Sequence changes in a 65-residue minibinder against the transcriptional regulator MraZ

The target was the transcriptional regulator MraZ from an unclassified member of the Deltaproteobacteria.

Target sequence: MPSGRVPKSTGASVRGGENRELGSFMFRGTFEHTLDAKGRISVPRKYREELTEGSEQEVMLTRGLHRCLVLYPMARWAEFEERILTRSQFDLQVIRAKRIFVAGATECPLDGQGRILCPPSMRQYAKLDKDVVWVGQLDTIELWSAEEWERVREAALESSDAEMTFDDTFSAALAQLGL

Starting binder sequence: DDDDLDRDEFLDLAEFLFDLFFEENPRARKAKKAVFDFFKSYGGSPDRAYYAMRRFMVALKLALR

Folding the sequences together gives this model.
Amino acid sequence: MPSGRVPKSTGASVRGGENRELGSFMFRGTFEHTLDAKGRISVPRKYREELTEGSEQEVMLTRGLHRCLVLYPMARWAEFEERILTRSQFDLQVIRAKRIFVAGATECPLDGQGRILCPPSMRQYAKLDKDVVWVGQLDTIELWSAEEWERVREAALESSDAEMTFDDTFSAALAQLGL
Amino acid sequence: DDDDLDRDEFLDLAEFLFDLFFEENPRARKAKKAVFDFFKSYGGSPDRAYYAMRRFMVALKLALR
């Protein structure tokens, strides 16, 4: 039984695993964690499981658009860099994107306990303190100070009129995508 | 260098990133004007614009998969 089943089982597992690895990462949810005195932060178990299935042992850490950090699986970072390189390197937005996202990008290996070391400059940029929040963004992950995350969420809480307008416009945009 | 984006700079860069990742999708191109016209009229602080944009980007990623 062992030899005959191993080849078939191995083949099926490889095929299924290859499809998952070629498809994409799906990081979801919000997780509250803490930064230790050395700047280490545990990556949520669900995200580590996703990274392990993609054979990722490190992430690329960079600045977000607004007061957060973004973690990319290395495969997703390579795609981002490739797309940047297809553009005119004299385009103002390309120059800005490289300055903001690429210049400070830092490879962060996950240690044996599933933690990354966040560089001091990144901690300063995102105002990271003891309490941090991981926020899934499907193909990437955001890292926020808990205080900055709450500020952004509170700023989004508007009168019912503002929320209603956002939902209507959002629904219209989705309808144009065939949803 | 000043890495804090004002609202207009944030929206310009966000539109560039939208094009970078979605320009090859005809449905996303078709919807782009409505999406970014909304964000430009949405108003408020950079914090509000950022939160709204991330909600749209997540929904778009789901819709285009």

Nothing here was measured in a laboratory: the structures were computed, and each effect was called from the score that a structure prediction model gave the interface.

Trial 1. D3Q in the N-terminal loop, F10L in helix 1 and K61M in helix 3 were made together in the starting design. The combination was predicted to impair binding, and the starting design was kept. Binder D3 had formed a salt bridge with target R63, and K61 had formed one with target D139; Q3 packed on target I100 instead, and M61 made only slight contact with D139. L10 lost the packing of F10 on target L65. A new salt bridge between binder E9 and target R96 did not make up the difference. The loss of two pairings between opposite charges is a likely reason, though the three changes were not separated.

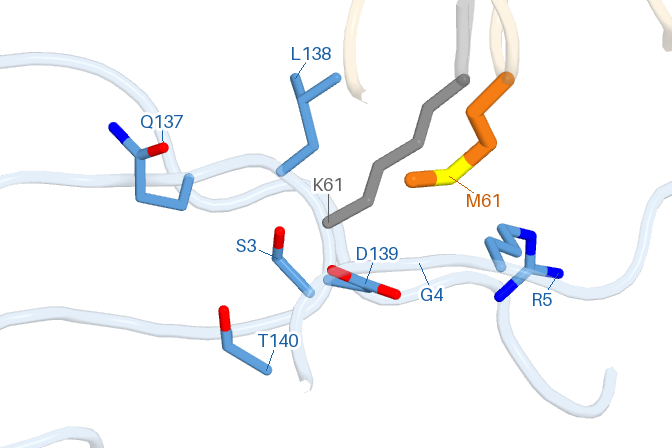
K61M, with the old side chain in gray, the new one in orange and target residues in blue, including Q137, L138 and D139. Here and below, any dashes link polar atoms that lie close in one sampled model; a bond that most other predictions lack is treated as absent in the text.

Trial 2. K30E and A34I, both in helix 2, were made in the starting design. No clear change in binding was predicted, and the starting design was again kept. K30 had only brushed target Q176, whereas E30 packed on it. A34 had touched target T169 lightly, and the larger I34 packed on target A172, A173 and Q176. The contacts do not explain why this added packing brought no predicted gain.

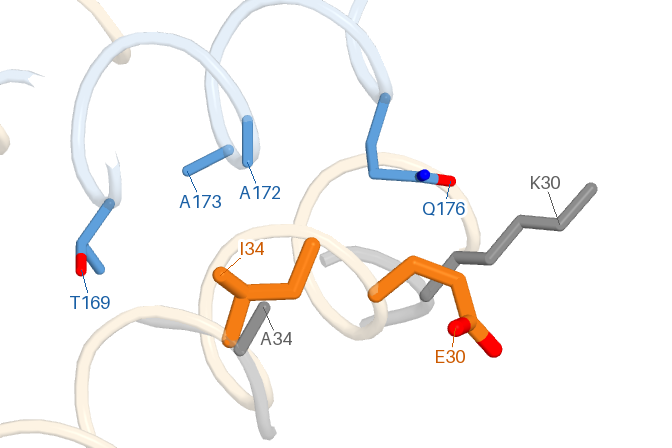
A34I and K30E, with target residues T169, A172, A173 and Q176.

Trial 3. F21T in helix 1 was combined with M57R and L60V in helix 3. Together they were predicted to improve binding, so all three were carried forward. F21 had packed on target F80 and R83, while T21 only grazed R83. V60 kept a slight contact with target L177, on which L60 had packed, and position 57 had no steady target contact before or after. Elsewhere, binder L17 moved its packing from target L65 to F80, and binder E9 paired with target R96. That pairing had also appeared in the weaker design of trial 1, so it cannot account for the gain alone, and the contacts leave the cause open.

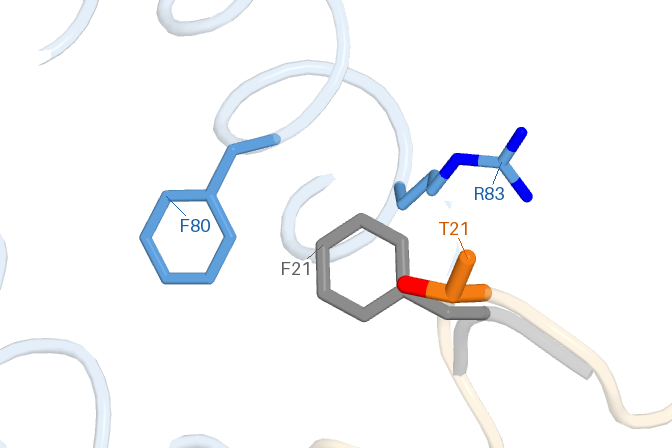
F21T, with target residues F80 and R83.

Trial 4. L20E in helix 1, E23D in the loop after it and Y50L in helix 3 were made in the best design so far. The result was expected to be a far weaker binder, and the changes were dropped. L20 had packed on target F80, R83 and R87, E23 had formed a salt bridge with R87, and Y50 had packed on target H66 and W144 and hydrogen-bonded to E142. The model could not place the altered binder reliably, so its new contacts cannot be read. A charged side chain at position 20 probably suits the nonpolar surface of F80 poorly, but the other two changes may have contributed.

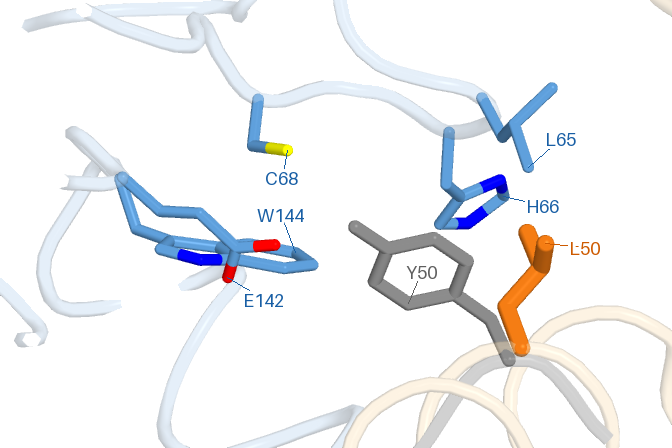
Y50L, with target residues including H66, E142 and W144.

Trial 5. E9N and D19N in helix 1 were joined by V60L in helix 3, which restored the starting residue there. Binding was predicted to be greatly weakened, and the best design so far stayed in place. E9 had packed on target R96 and formed a salt bridge with it; N9 kept the packing but had only a hydrogen bond. Position 19 touched target R87 lightly in both forms, and L60 regained its packing on target L177. A salt bridge between binder D3 and target R99 was also lost. Asparagine carries no charge to pair with arginine, which may explain part of the drop.

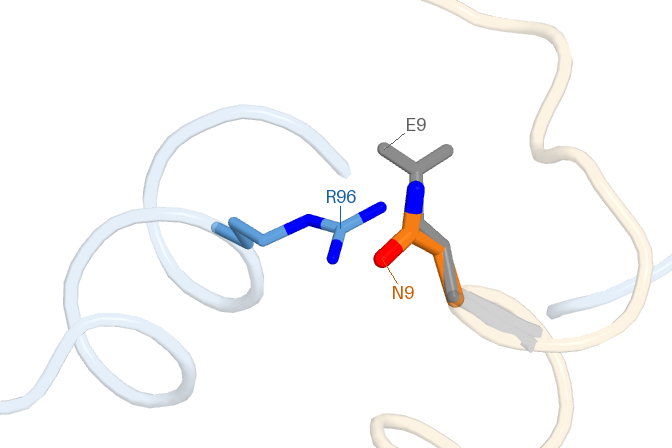
E9N, with target residue R96.

Trial 6. D12Q and L13G in helix 1 were made with A63D in helix 3. The trio was predicted to impair binding severely and was not kept. L13 had packed on target L65, R96, A97 and F101, and G13 retained only a faint contact with L65. Q12 brushed target R96 where D12 had brushed Q93, and D63 kept the packing on target L177 but lost that on L179. Salt bridges from binder D3 to target R63 and R99 disappeared as well. Glycine has no side chain to fill the space leucine occupied, a plausible though unisolated cause.

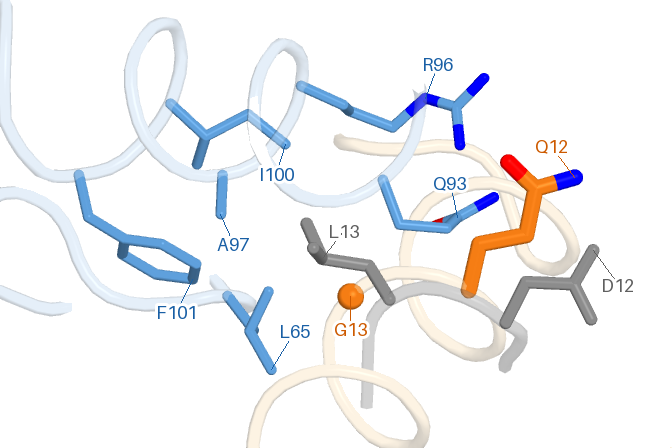
L13G and D12Q, with target residues including L65, R96, A97 and F101.

Trial 7. F10I, L20I and A34P, the first two in helix 1 and the third in helix 2, were tried on the best design so far. Predicted binding was essentially unchanged, and none was carried forward. I10 made only light contact with target L65 and H66, where F10 had packed on L65. I20 kept the packing of L20 on target F80, R83 and R87 and added I84; the backbone hydrogen bond to R83 also remained. P34 lost the slight contact of A34 with target T169. Isoleucine is as nonpolar as leucine and similar in size, which may be why position 20 accepted it.

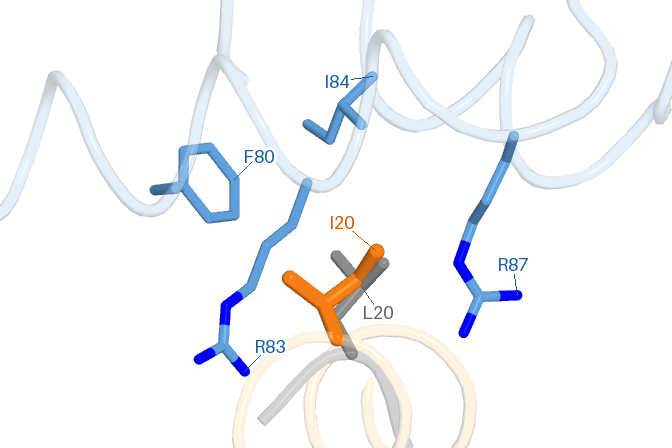
L20I, with target residues F80, R83, I84 and R87.

Trial 8. L17W in helix 1 was combined with R54L and L64K in helix 3. This was expected to be a much weaker binder, and the best design so far was retained. L17 had packed on target F80 and F101; R54 had packed on target Q137 and W149 and formed a salt bridge with E142; L64 had touched target L177 only lightly. No dependable placement was obtained for the new binder, so the contacts of W17, L54 and K64 are unknown. Leucine cannot pair with the charge of E142, one possible reason among the three changes.

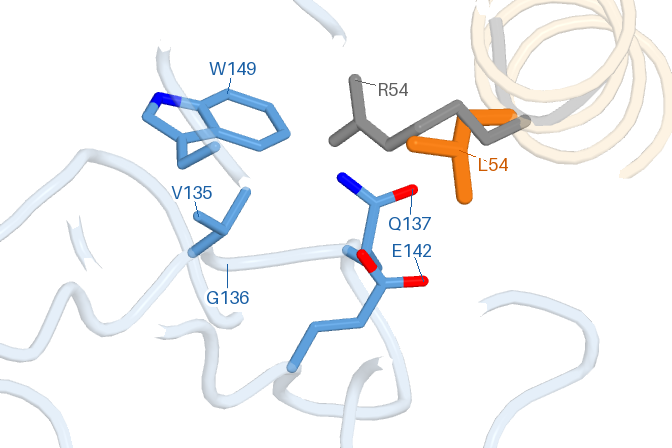
R54L, with target residues including Q137, E142 and W149.

Trial 9. E9N in helix 1, E23N in the following loop and R54Y in helix 3 were tested together. The set was predicted to weaken binding by a large margin and was rejected. N9 only grazed target R96, with which E9 had formed a salt bridge. N23 had no steady contact in place of the salt bridge from E23 to target R87. Y54 packed on target V135, Q137 and W149 but gave up the salt bridge with E142, although binder R57 then paired with E142. Loss of negative charge facing the target's arginines is a reasonable partial explanation.

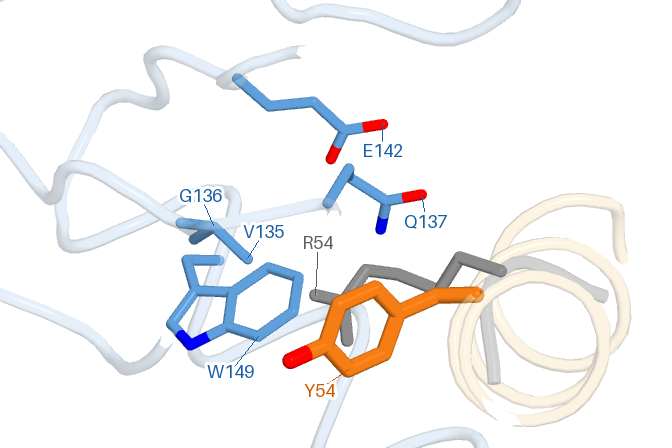
R54Y, with target residues including V135, Q137, E142 and W149.

Trial 10. L17Y in helix 1 and K30E in helix 2 were made in the best design so far. They were predicted to leave binding about the same, and the earlier residues were kept. Y17 held the packing of L17 on target F80 and F101, added L65 and hydrogen-bonded to target Y72. E30 touched target Q176 more lightly than K30 had. Binder L5 lost its packing on target I100, and L13 its packing on R96. These losses may have offset what tyrosine's aromatic ring and hydroxyl group added.

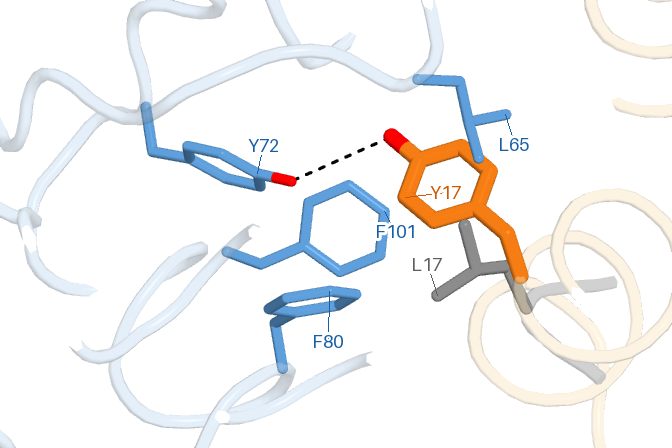
L17Y, with target residues L65, Y72, F80 and F101.

Trial 11. L5N in the N-terminal loop was combined with L13I and L20A in helix 1. Binding was predicted to be impaired strongly, and the changes were discarded. L5 had packed on target R96 and I100, and N5 had no steady contact. I13 kept target L65, R96 and F101 but lost A97. A20 kept the backbone hydrogen bond to target R83 and packing on that residue, but lost F80 and R87. The shared loss of nonpolar surface is a likely cause, without showing which position mattered most.

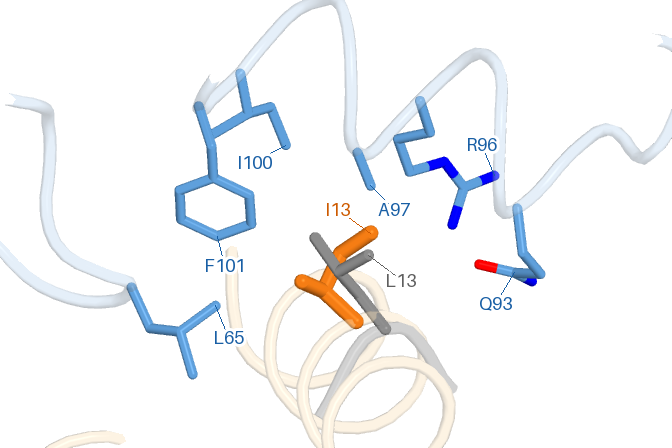
L13I, with target residues including L65, R96, A97 and F101.

Trial 12. F38W and F39R in helix 2 were made with V58T in helix 3. The result was expected to be a weaker binder, and the best design so far did not change. W38 still packed on target F166 and T169 but lost T165. R39 had no steady contact, whereas F39 had packed on target F166. T58 kept the packing of V58 on target L138. A charged arginine is a poor substitute for a nonpolar side chain beside F166, which may have contributed.

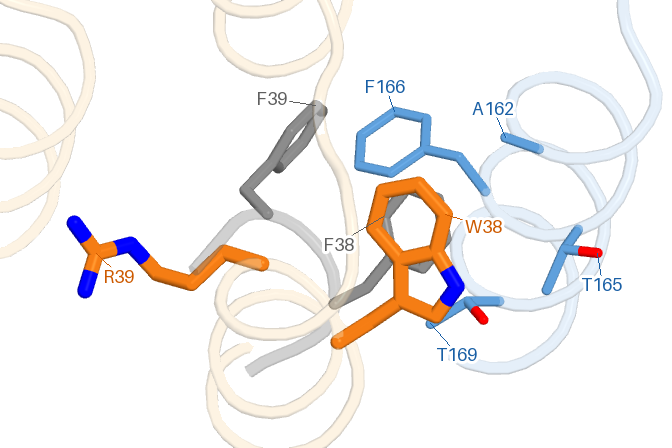
F38W and F39R, with target residues A162, T165, F166 and T169.

Trial 13. Y42T in the loop after helix 2 was tried with R48Y and R55L in helix 3. No clear difference in binding was predicted, and the changes were not adopted. T42 lost the packing of Y42 on target A162. R48 had packed on target A155 and E163, with a salt bridge to E163 and a hydrogen bond to S160; Y48 instead packed on A156, E163 and F166. L55 only brushed target F170, on which R55 had packed. The broad aromatic side chain of Y48 may have compensated for the lost charge pairing.

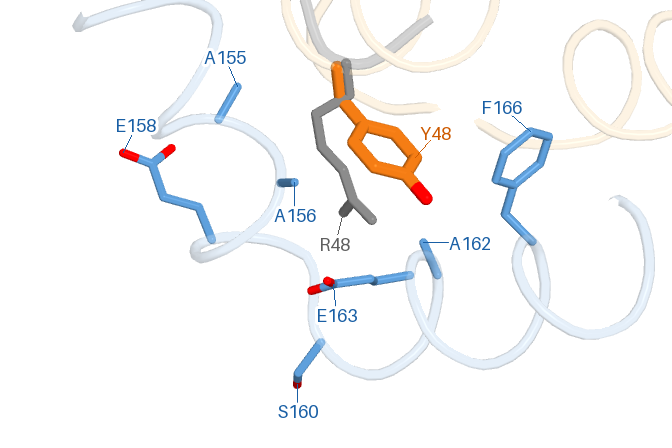
R48Y, with target residues including A155, A156, E163 and F166.

Trial 14. G44L in the loop before helix 3 and R55E in helix 3 were made together. The pair was predicted to strengthen binding, and both were carried forward. L44 made light contact with target A162 and E163, where G44 had no steady contact. E55 barely met target F170, losing the packing of R55. Binder V60 now packed on target L177, while R48 lost its hydrogen bonds to S160 and to the backbone of A155. The nonpolar side chain gained at position 44 may have helped, but the pair was not separated.

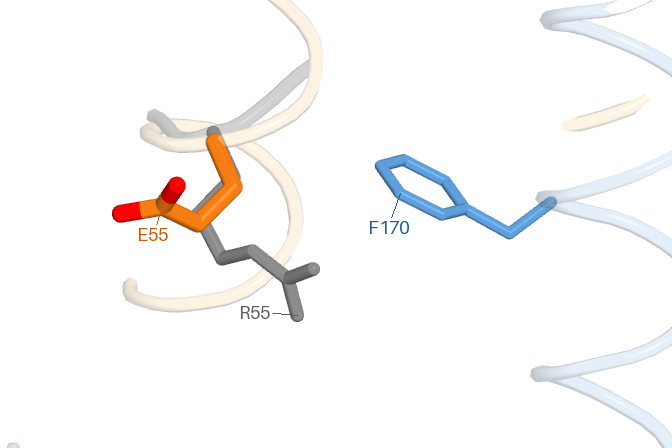
R55E, with target residue F170.

Trial 15. R48E, R54Q and E55K, all in helix 3, were made in the best design so far. Binding was predicted to stay about the same, so the earlier residues remained. R48 had formed a salt bridge with target E163; E48 instead packed on target A155 and S159 and hydrogen-bonded to S159. Q54 replaced the salt bridge of R54 to target E142 with hydrogen bonds to Q137 and E142, but lost the packing on W149. Position 55 touched target F170 lightly in either form. Glutamine's polar group probably allowed it to stand in for arginine.

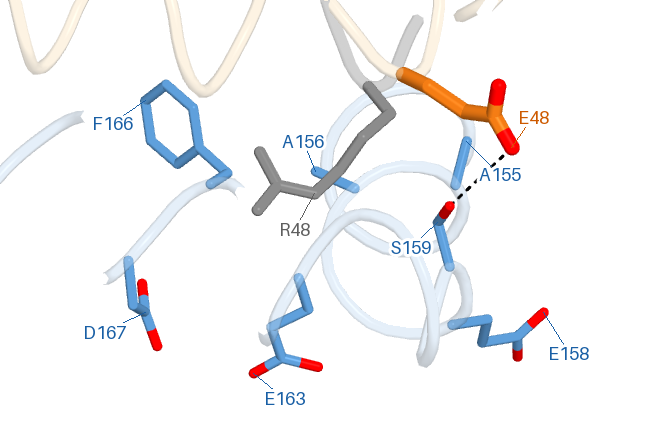
R48E, with target residues including A155, S159 and E163.

Trial 16. F39L in helix 2 was combined with R54Q and V58N in helix 3. The three were predicted to improve binding and were carried forward. L39 kept the packing of F39 on target F166. Q54 again hydrogen-bonded to target Q137 and E142, and N58 added a hydrogen bond to Q137 while still packing on L138. Binder V35 gained packing on target F166, and Y50 on E142. The added polar contacts offer a plausible reason, although R54Q had given no clear gain in its earlier combination.

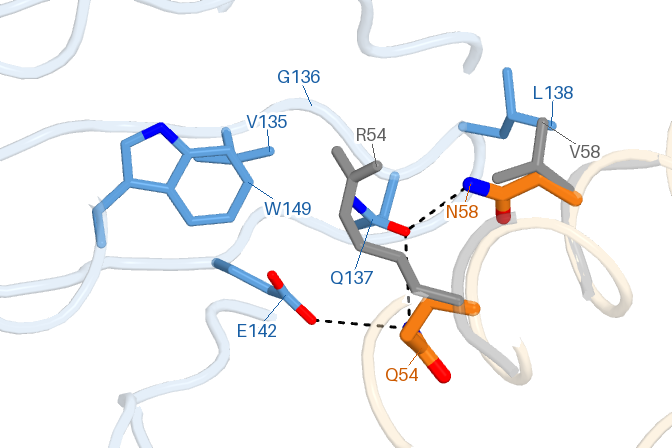
R54Q and V58N, with target residues including Q137, L138, E142 and W149.

The design from trial 16 was the overall best, and it was predicted to bind far more strongly than the starting design.

Final binder sequence: DDDDLDRDEFLDLAEFLFDLTFEENPRARKAKKAVFDFLKSYGLSPDRAYYAMQEFRNAVKLALR

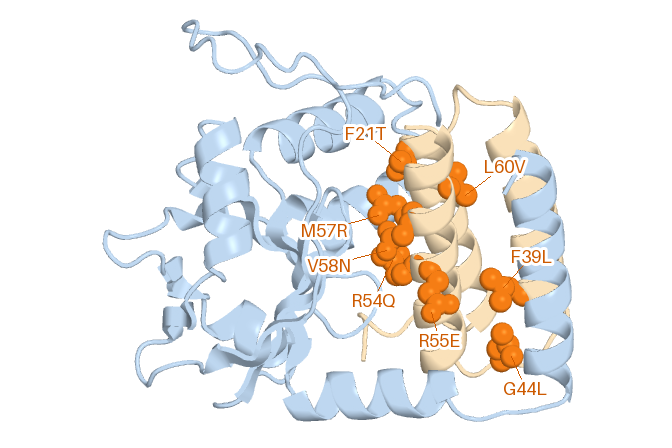
The whole final complex, with the target in pale blue, the binder in pale orange and the side chains that differ from the start as orange spheres.

What this target wants from a binder

The predictions favor acidic side chains where the binder's N-terminal loop and helix 1 face the target's arginines. In the final model, D3, D4, E9 and E23 pair with target R63, R67, R96 and R87. Neutral replacements at positions 3, 9 and 23 appeared only in weaker combinations, though never alone; D4 was not tested.

Between these charges, helix 1 needs nonpolar side chains. L13, L17 and L20 cover target L65, F80, A97 and F101. Position 20 accepted isoleucine, but alanine and glutamate there came with large predicted losses. Position 17 accepted tyrosine, while tryptophan occurred in a failed combination. Glycine or isoleucine at position 13 also accompanied large losses, so leucine remains the safer choice.

In helix 2, F38 and a nonpolar residue at position 39, either phenylalanine or leucine, suit target F166; arginine at 39 is best avoided. In helix 3, the predictions favor polar partners for target Q137, E142 and D139: Y50, Q54, N58 and K61. Leucine or tyrosine at position 54 came with large losses, whereas arginine and glutamine were both accepted.

Positions 30, 48 and 55 tolerated changes of charge, so they are less likely to decide binding. Since nearly every lesson comes from combined changes, each is best treated as a computed preference still to be tested one residue at a time.